The target is a PilT protein domain protein from Clostridia. The site in play is a mostly helical patch, where a run of hydrophobic side chains is bordered by arginines and exposed backbone.

Target sequence: MSLSGKIAVDANVILSAVIGGKAGRIFREATALEFVTVPAILDEVKKYLPVLAKKKGLSLGLMRSVLDLLPLTIASEETYADFLDQARVQVGNRDPDDVPLLALALSLACPVWSNDDDLKGLAEVKVYTTAELLAKRNTLIG

Starting minibinder, 66 residues: QLILLKAILKILKKILKIVEDKMDDDDDASKGGRRVLRFLKLVLLVATFGVQRLIREEKRKEKKKQ

Backbone model:
């Protein structure tokens, strides 16, 4: 059993939440979960946010405000640094940008929340999509 | 103050559910209406997450007062 209530959050679900997508329902309703991520994921989100705002015709200022207010805990590198080599082995030839998030999940013994199909192939980490979490949300309310 | 914040959160969540249900049911009925609903949803999200943060902060203050 992983640490109670923690889940490691990928950039794609954070982006869904800041544009008003279905991920936002999980962030505000699954209060039994602690949403954790790494600085690299937050940096990725911040980099893409202006491009996404232009593409969707949405207010960048409102999107930044949602991002700032999401109930995210940003893990320090000390939390997952010892698991970076194990994460690199698991990622293999896949996208190396996934390594820090996977290292966090391994260090906390917790699942990952992501809609990325590539992450679902990993043997040592349970990955949930937004749809899967929405199907479970009544059990995630504390 | 905590009681008021919780009441505001309840109202915001009810309004947000209405907007979300409307967006799910009325996909392309009005292009202008969809943009307004998305804008409104973002405003409501800022308010909702903001109030949730204030509730967490107020609970922290209540603990310190004992």
């Amino acid at each position: 059993m992983s640490l109670s209530g923690k889940i490691a959050v990928d950039a794609n679900v954070i982006l869904s939440a800041v544009i008003g997508g279905k991920a936002g329902r999980i962030f505000r309703e699954a209060t039994a979960l602690e949403f954790v991520t790494v600085p690299a994921i937050l940096d990725e989100v911040k980099k893409y946010l202006p491009v996404l705002a232009k593409k969707k015709g949405l207010s960048l200022g409102l999107m930044r405000s949602v991002l700032d207010l999401l109930p995210l805990t940003i893990a320090s590198e000390e939390t997952y640094a010892d698991f970076l080599d194990q994460a690199r082995v698991q990622v293999g030839n896949r996208d190396p940008d996934d390594v820090p998030l996977l290292a966090l999940a391994l260090s906390l013994a917790c699942p990952v929340w992501s809609n990325d199909d590539d992450l679902k192939g990993l043997a040592e980490v349970k990955v949930y999509t937004t749809a899967e979490l929405l199907a479970k949300r009544n059990t995630l309310i504390g | 103050q905590l009681i008021l914040l919780k009441a505001i959160l309840k109202i915001l969540k009810k309004i947000l559910k209405i907007v979300e249900d409307k967006m799910d049911d009325d996909d392309d009925a009005s292009k202008g209406g969809r943009r307004v609903l998305r804008f409104l949803k973002l405003v409501l999200l800022v308010a909702t997450f903001g109030v949730q943060r204030l509730i967490r902060e107020e609970k922290r203050k209540e603990k310190k007062k004992q």

All structures and mutation effects here are inferred from computational predictions, and none is measured.

At the start, the binder's second helix makes most of the contacts. Its Phe39, Leu42 and Val43 gather around target Leu62, while its Phe49 lies near target Val66 and Leu69. From the first helix, Leu16 rests on target Arg28, and Glu20 forms salt bridges with target Arg25 and Arg28. Each mutant is made from the best design so far, the working design, and compared with it.

What does V46T+F49L do? It is predicted to diminish binding sharply. Binder Val46 sits against target Ser65, and the Phe49 ring reaches target Phe27, Arg28, Val66, Leu69, Leu70 and Pro71. With a polar threonine and a smaller leucine, the binder cannot be placed reliably, and the two mutations' effects cannot be separated.

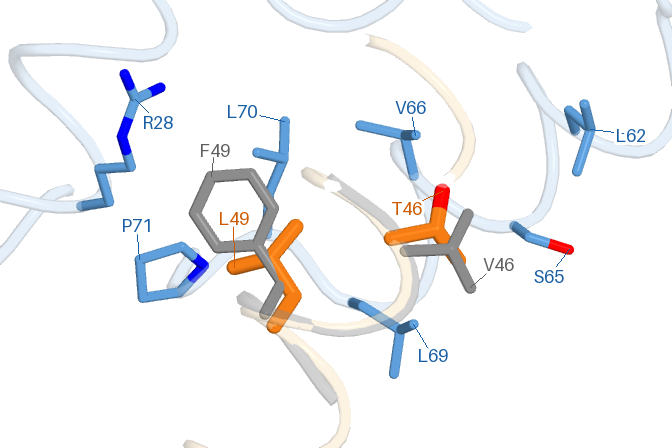
F49L+V46T laid onto the earlier design's pose, with old side chains in gray, new ones in orange and target residues, including Arg28, Ser65 and Leu69, in blue. Throughout, dashed lines are the polar contacts of just the one model drawn; the text follows the consensus of the predictions, so the two can differ.

How about F39E+F49A? This mutant underperforms badly in silico, with no dependable bound structure. Glutamate puts a charge where binder Phe39 meets target Leu62, and alanine removes the ring at 49. Stripping two hydrophobic contacts at once is a plausible cause.

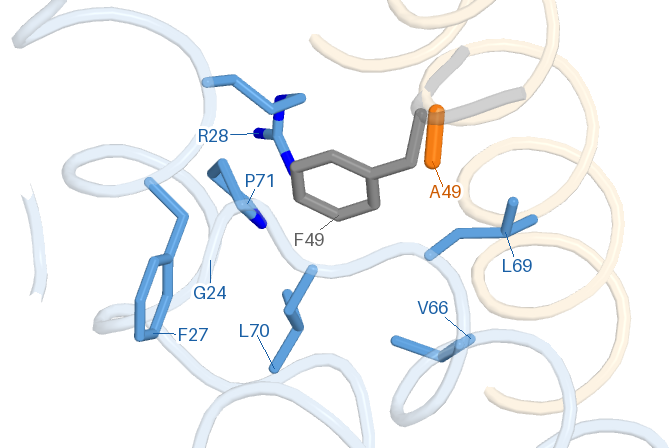
F49A beside target Phe27, Arg28, Val66 and Leu69.

What happens with K41W+R56Y? Predicted binding is far worse, and the binder's placement becomes uncertain. Binder Lys41 hydrogen-bonds to the backbone of target Gly20, whereas binder Arg56 only grazes target Pro71. A rigid tryptophan may fit poorly against the Gly20 loop, though the tyrosine could also contribute.

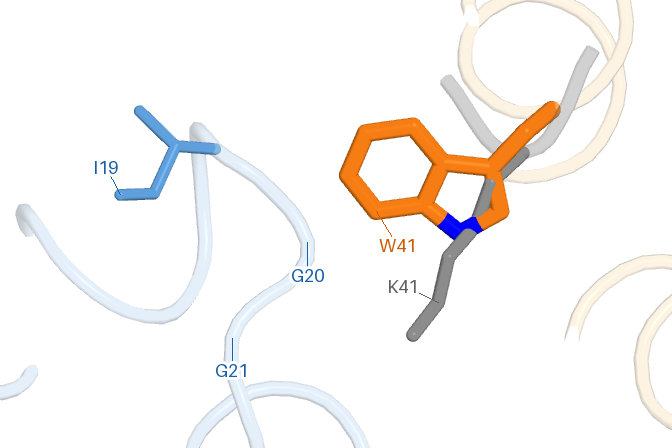
K41W beside target Ile19, Gly20 and Gly21.

How does K41N+F49W fare? It is expected to bind much worse, again without a trustworthy structure. Asparagine may be too short to reach target Gly20 as lysine does, and tryptophan may crowd the space that binder Phe49 fills.

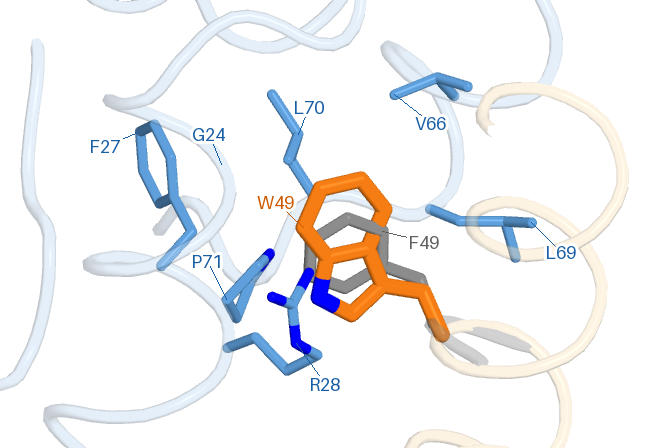
F49W with target Phe27, Arg28, Val66 and Leu69.

What is the effect of E20D+R53V? The pair is predicted to diminish binding. Aspartate keeps the charge of binder Glu20 but is one carbon shorter, and the salt bridges to target Arg25 and Arg28 disappear. Binder Arg53 hydrogen-bonds to the backbone of target Asp68 and lies on Leu69, while valine merely brushes that leucine. Both positions seem to need reach.

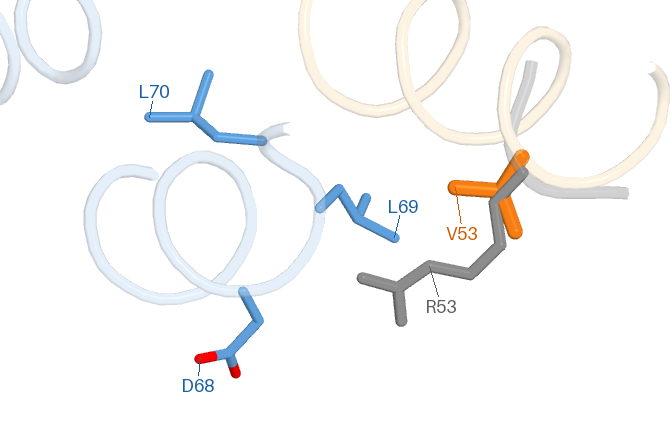
R53V near target Asp68, Leu69 and Leu70.

And E20D+V46H? In silico it underperforms by a wide margin, with no clear binding arrangement. Besides shortening the acid, it puts a bulkier, polar ring where binder Val46 meets target Ser65, which may disturb the fit between the helices.

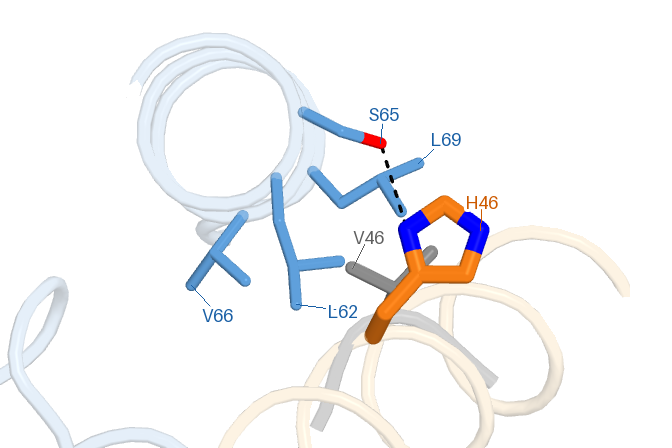
V46H among target Leu62, Ser65, Val66 and Leu69.

Where does F49L+R56Q land? It is predicted to bind worse. Of the phenylalanine's target partners, binder Leu49 keeps only Leu69, and Gln56 gives up a faint contact with target Pro71. Binder Leu45 settles onto target Val66, apparently without making up the difference.

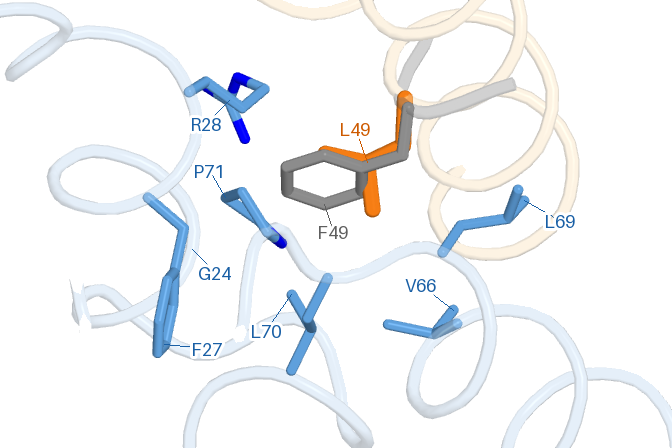
F49L with target Phe27, Arg28, Val66, Leu69 and Pro71.

What comes of K13R+F39Y? Predicted binding is about the same. On the first helix, Arg13 turns lysine's glancing contact with target Arg28 into a hydrogen bond to its backbone. Binder Tyr39 rests on target Leu62 as phenylalanine does. The extra bond brings no evident gain, and the starting sequence remains the working design.

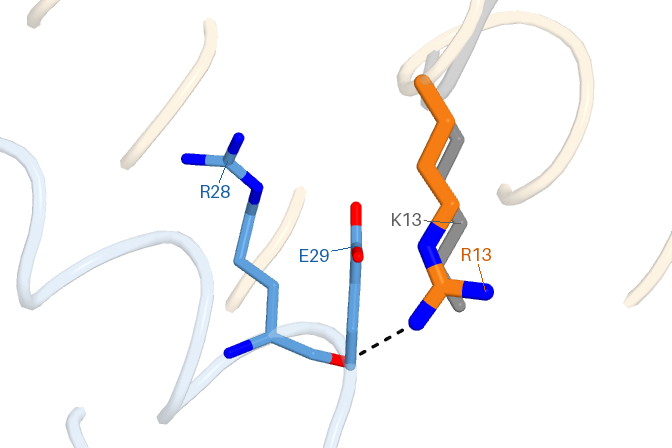
K13R beside target Arg28 and Glu29.

What does R38K+K41Q do? It is predicted to boost binding greatly. Binder Lys38 keeps arginine's contact with target Leu58 and adds a hydrogen bond to the backbone of target Ile19. Binder Gln41 lies against target Gly20 and bonds to its backbone as lysine does, but with a neutral amide.

The new bond may help, and so may carrying less positive charge toward a site bordered by arginines, though neither mutation is tested alone. Both enter the working design.

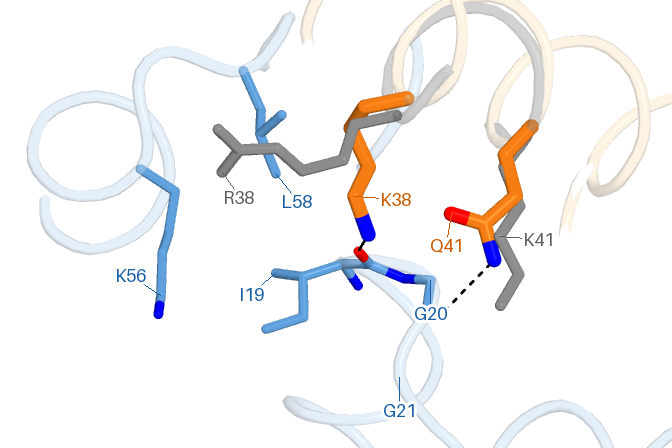
R38K+K41Q with target Ile19, Gly20 and Leu58.

How about L45I+F49L? This mutant outperforms the working design in silico, and both mutations are carried forward. Binder Leu45 only skims the target, whereas Ile45, branched closer to its backbone, sits against target Val66. Binder Val46 gains a contact with that valine too. Leu49 gives up target Phe27 and Pro71 but holds Arg28, Val66, Leu69 and Leu70.

F49L also appears in two earlier mutants that underperform, so its value seems to depend on its surroundings. Closer packing around target Val66 may be what lets the smaller side chain work here.

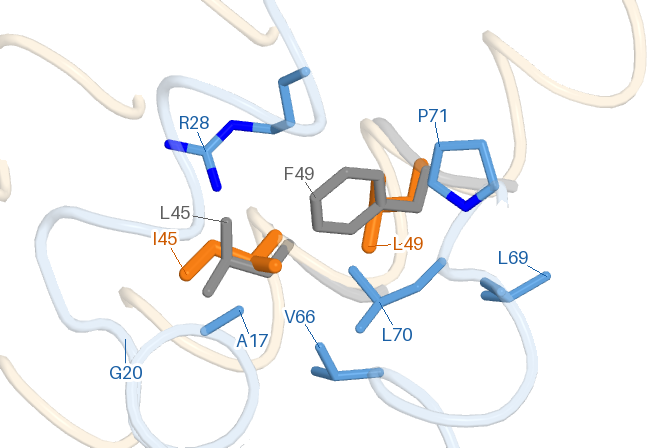
L45I+F49L with target Arg28, Val66, Leu69 and Leu70.

What happens with I15R+L54M? Computed binding holds level, so neither is kept. Binder positions 15 and 54, one on each helix, make no lasting contact with the target before or after, which fits the result.

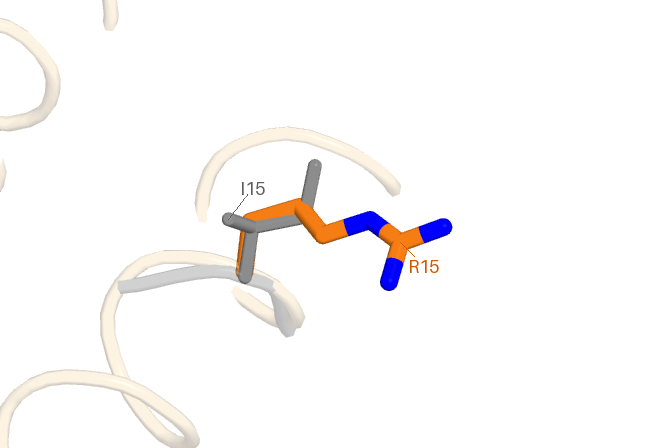
I15R, with no target residue near enough to draw.

How does K17A+V43A fare? It roughly ties in silico and is set aside. Binder position 17 has no stable target partner as lysine or alanine. Trimming binder Val43 loosens its contact with target Leu62, perhaps harmlessly because binder Phe39 and Leu42 also cover that leucine.

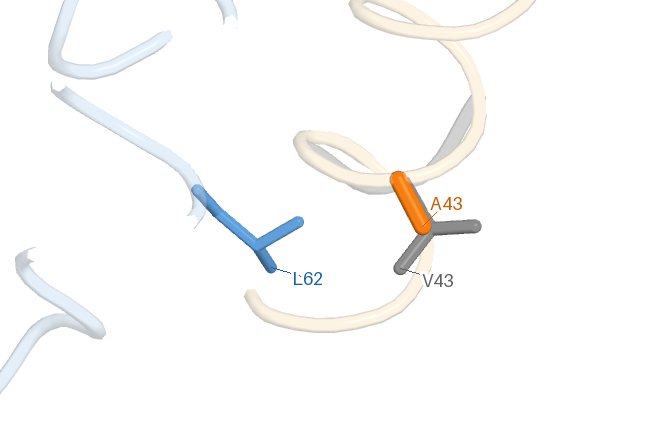
V43A beside target Leu62.

What is the effect of D27P+G50A? Predicted binding is essentially unchanged, and the working design stays. Binder position 27 is in a loop and does not engage the target in either form. The methyl group of Ala50 firms up a light contact with target Leu69, with no apparent benefit.

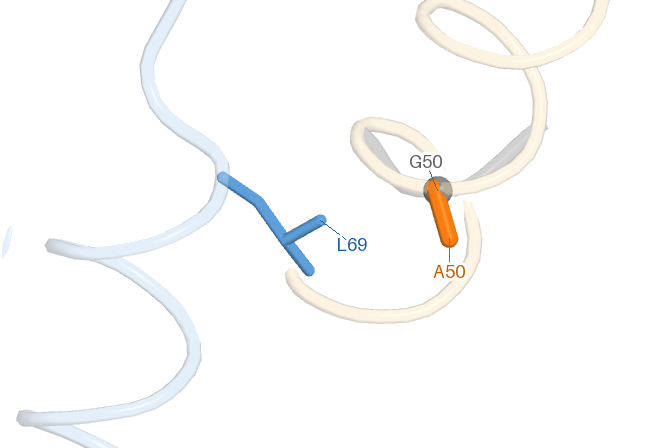
G50A beside target Leu69.

Where does K13Q+Q52Y land? It underperforms in silico. Binder Gln52 lies along target Arg28 and hydrogen-bonds to its backbone, while tyrosine rests on target Thr31 instead. Gln13 loses lysine's light touch on Arg28, and binder Val46 slips off target Val66. The lost hydrogen bond is a likely contributor, though the pairing leaves that open.

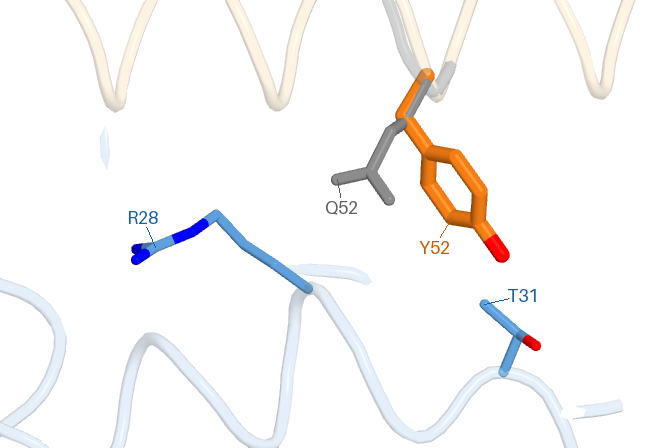
Q52Y with target Arg28 and Thr31.

What comes of Q41M+R53L? Binding is predicted to be worse. Methionine still lies against target Gly20 but lacks the amide to bond with its backbone, and binder Lys38 loses its bond to target Ile19 as well. At binder position 53, leucine hardly reaches target Leu69, on which arginine rests. Added hydrophobicity seems a poor exchange for these contacts.

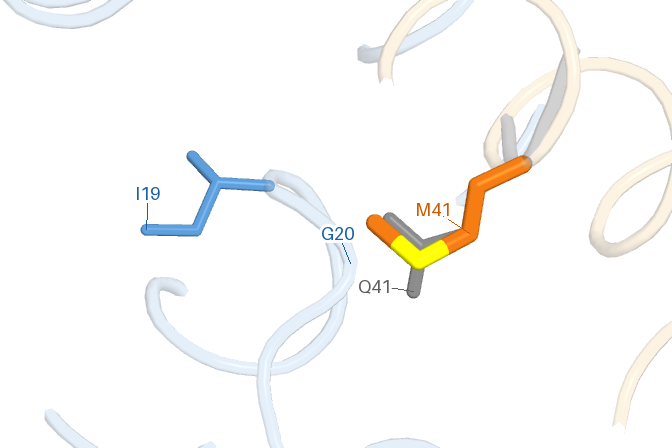
Q41M beside target Ile19 and Gly20.

How about R35K+K65Q? There is no real change in silico, and neither is adopted. On the second helix, Lys35 drops arginine's marginal contact with target Gly57, and binder position 65 stays off the interface either way.

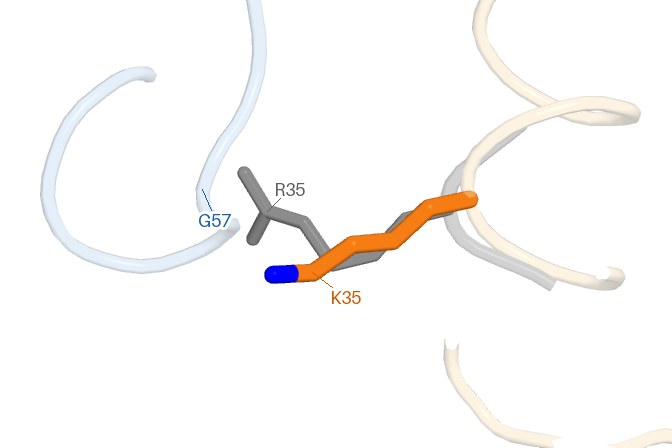
R35K near target Gly57.

The best design overall carries R38K+K41Q+L45I+F49L. It is predicted to bind far better than the start, and its interface is modelled with confidence.

Final sequence: QLILLKAILKILKKILKIVEDKMDDDDDASKGGRRVLKFLQLVLIVATLGVQRLIREEKRKEKKKQ

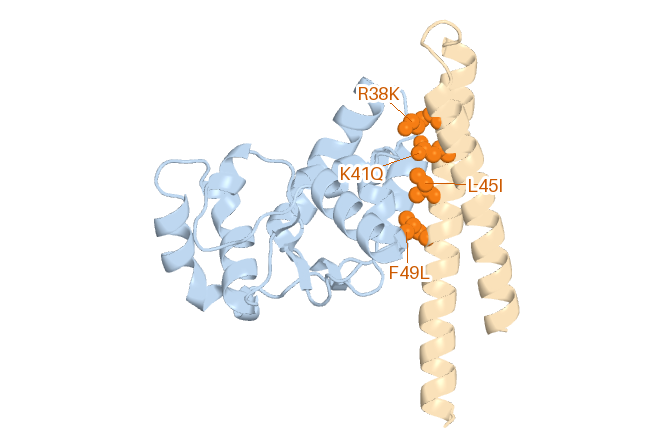
The final complex, with the target in pale blue, the binder in pale orange and the side chains that differ from the start as orange spheres.

For this target, the predictions favor a helix with a hydrophobic face and hydrogen bonds to the target's backbone at both ends. Binder Phe39 and Leu42 cover target Leu62, Ile45 and Val46 meet target Val66, and Leu49 spans target Arg28, Val66, Leu69 and Leu70. Leucine at 49 is favored only in the design that also has Lys38, Gln41 and Ile45. Tyrosine at 39 and alanine at 43 appear tolerated.

Around that face, the predictions favor long polar side chains. Binder Lys38 and Gln41 bond to the backbone of target Ile19 and Gly20, and binder Gln52 to that of target Arg28. Binder Glu20 pairs with the charge of Arg28, Leu16 and Thr48 rest against the same arginine, and Arg53 reaches target Leu69.

Since every mutation comes paired, the cautions are inferences. The predictions argue against shortening binder residues 20 or 53, replacing the glutamines at 41 or 52 with hydrophobic or aromatic side chains, placing a charge at 39 or a polar group at 46, and going as small as alanine or as large as tryptophan at 49.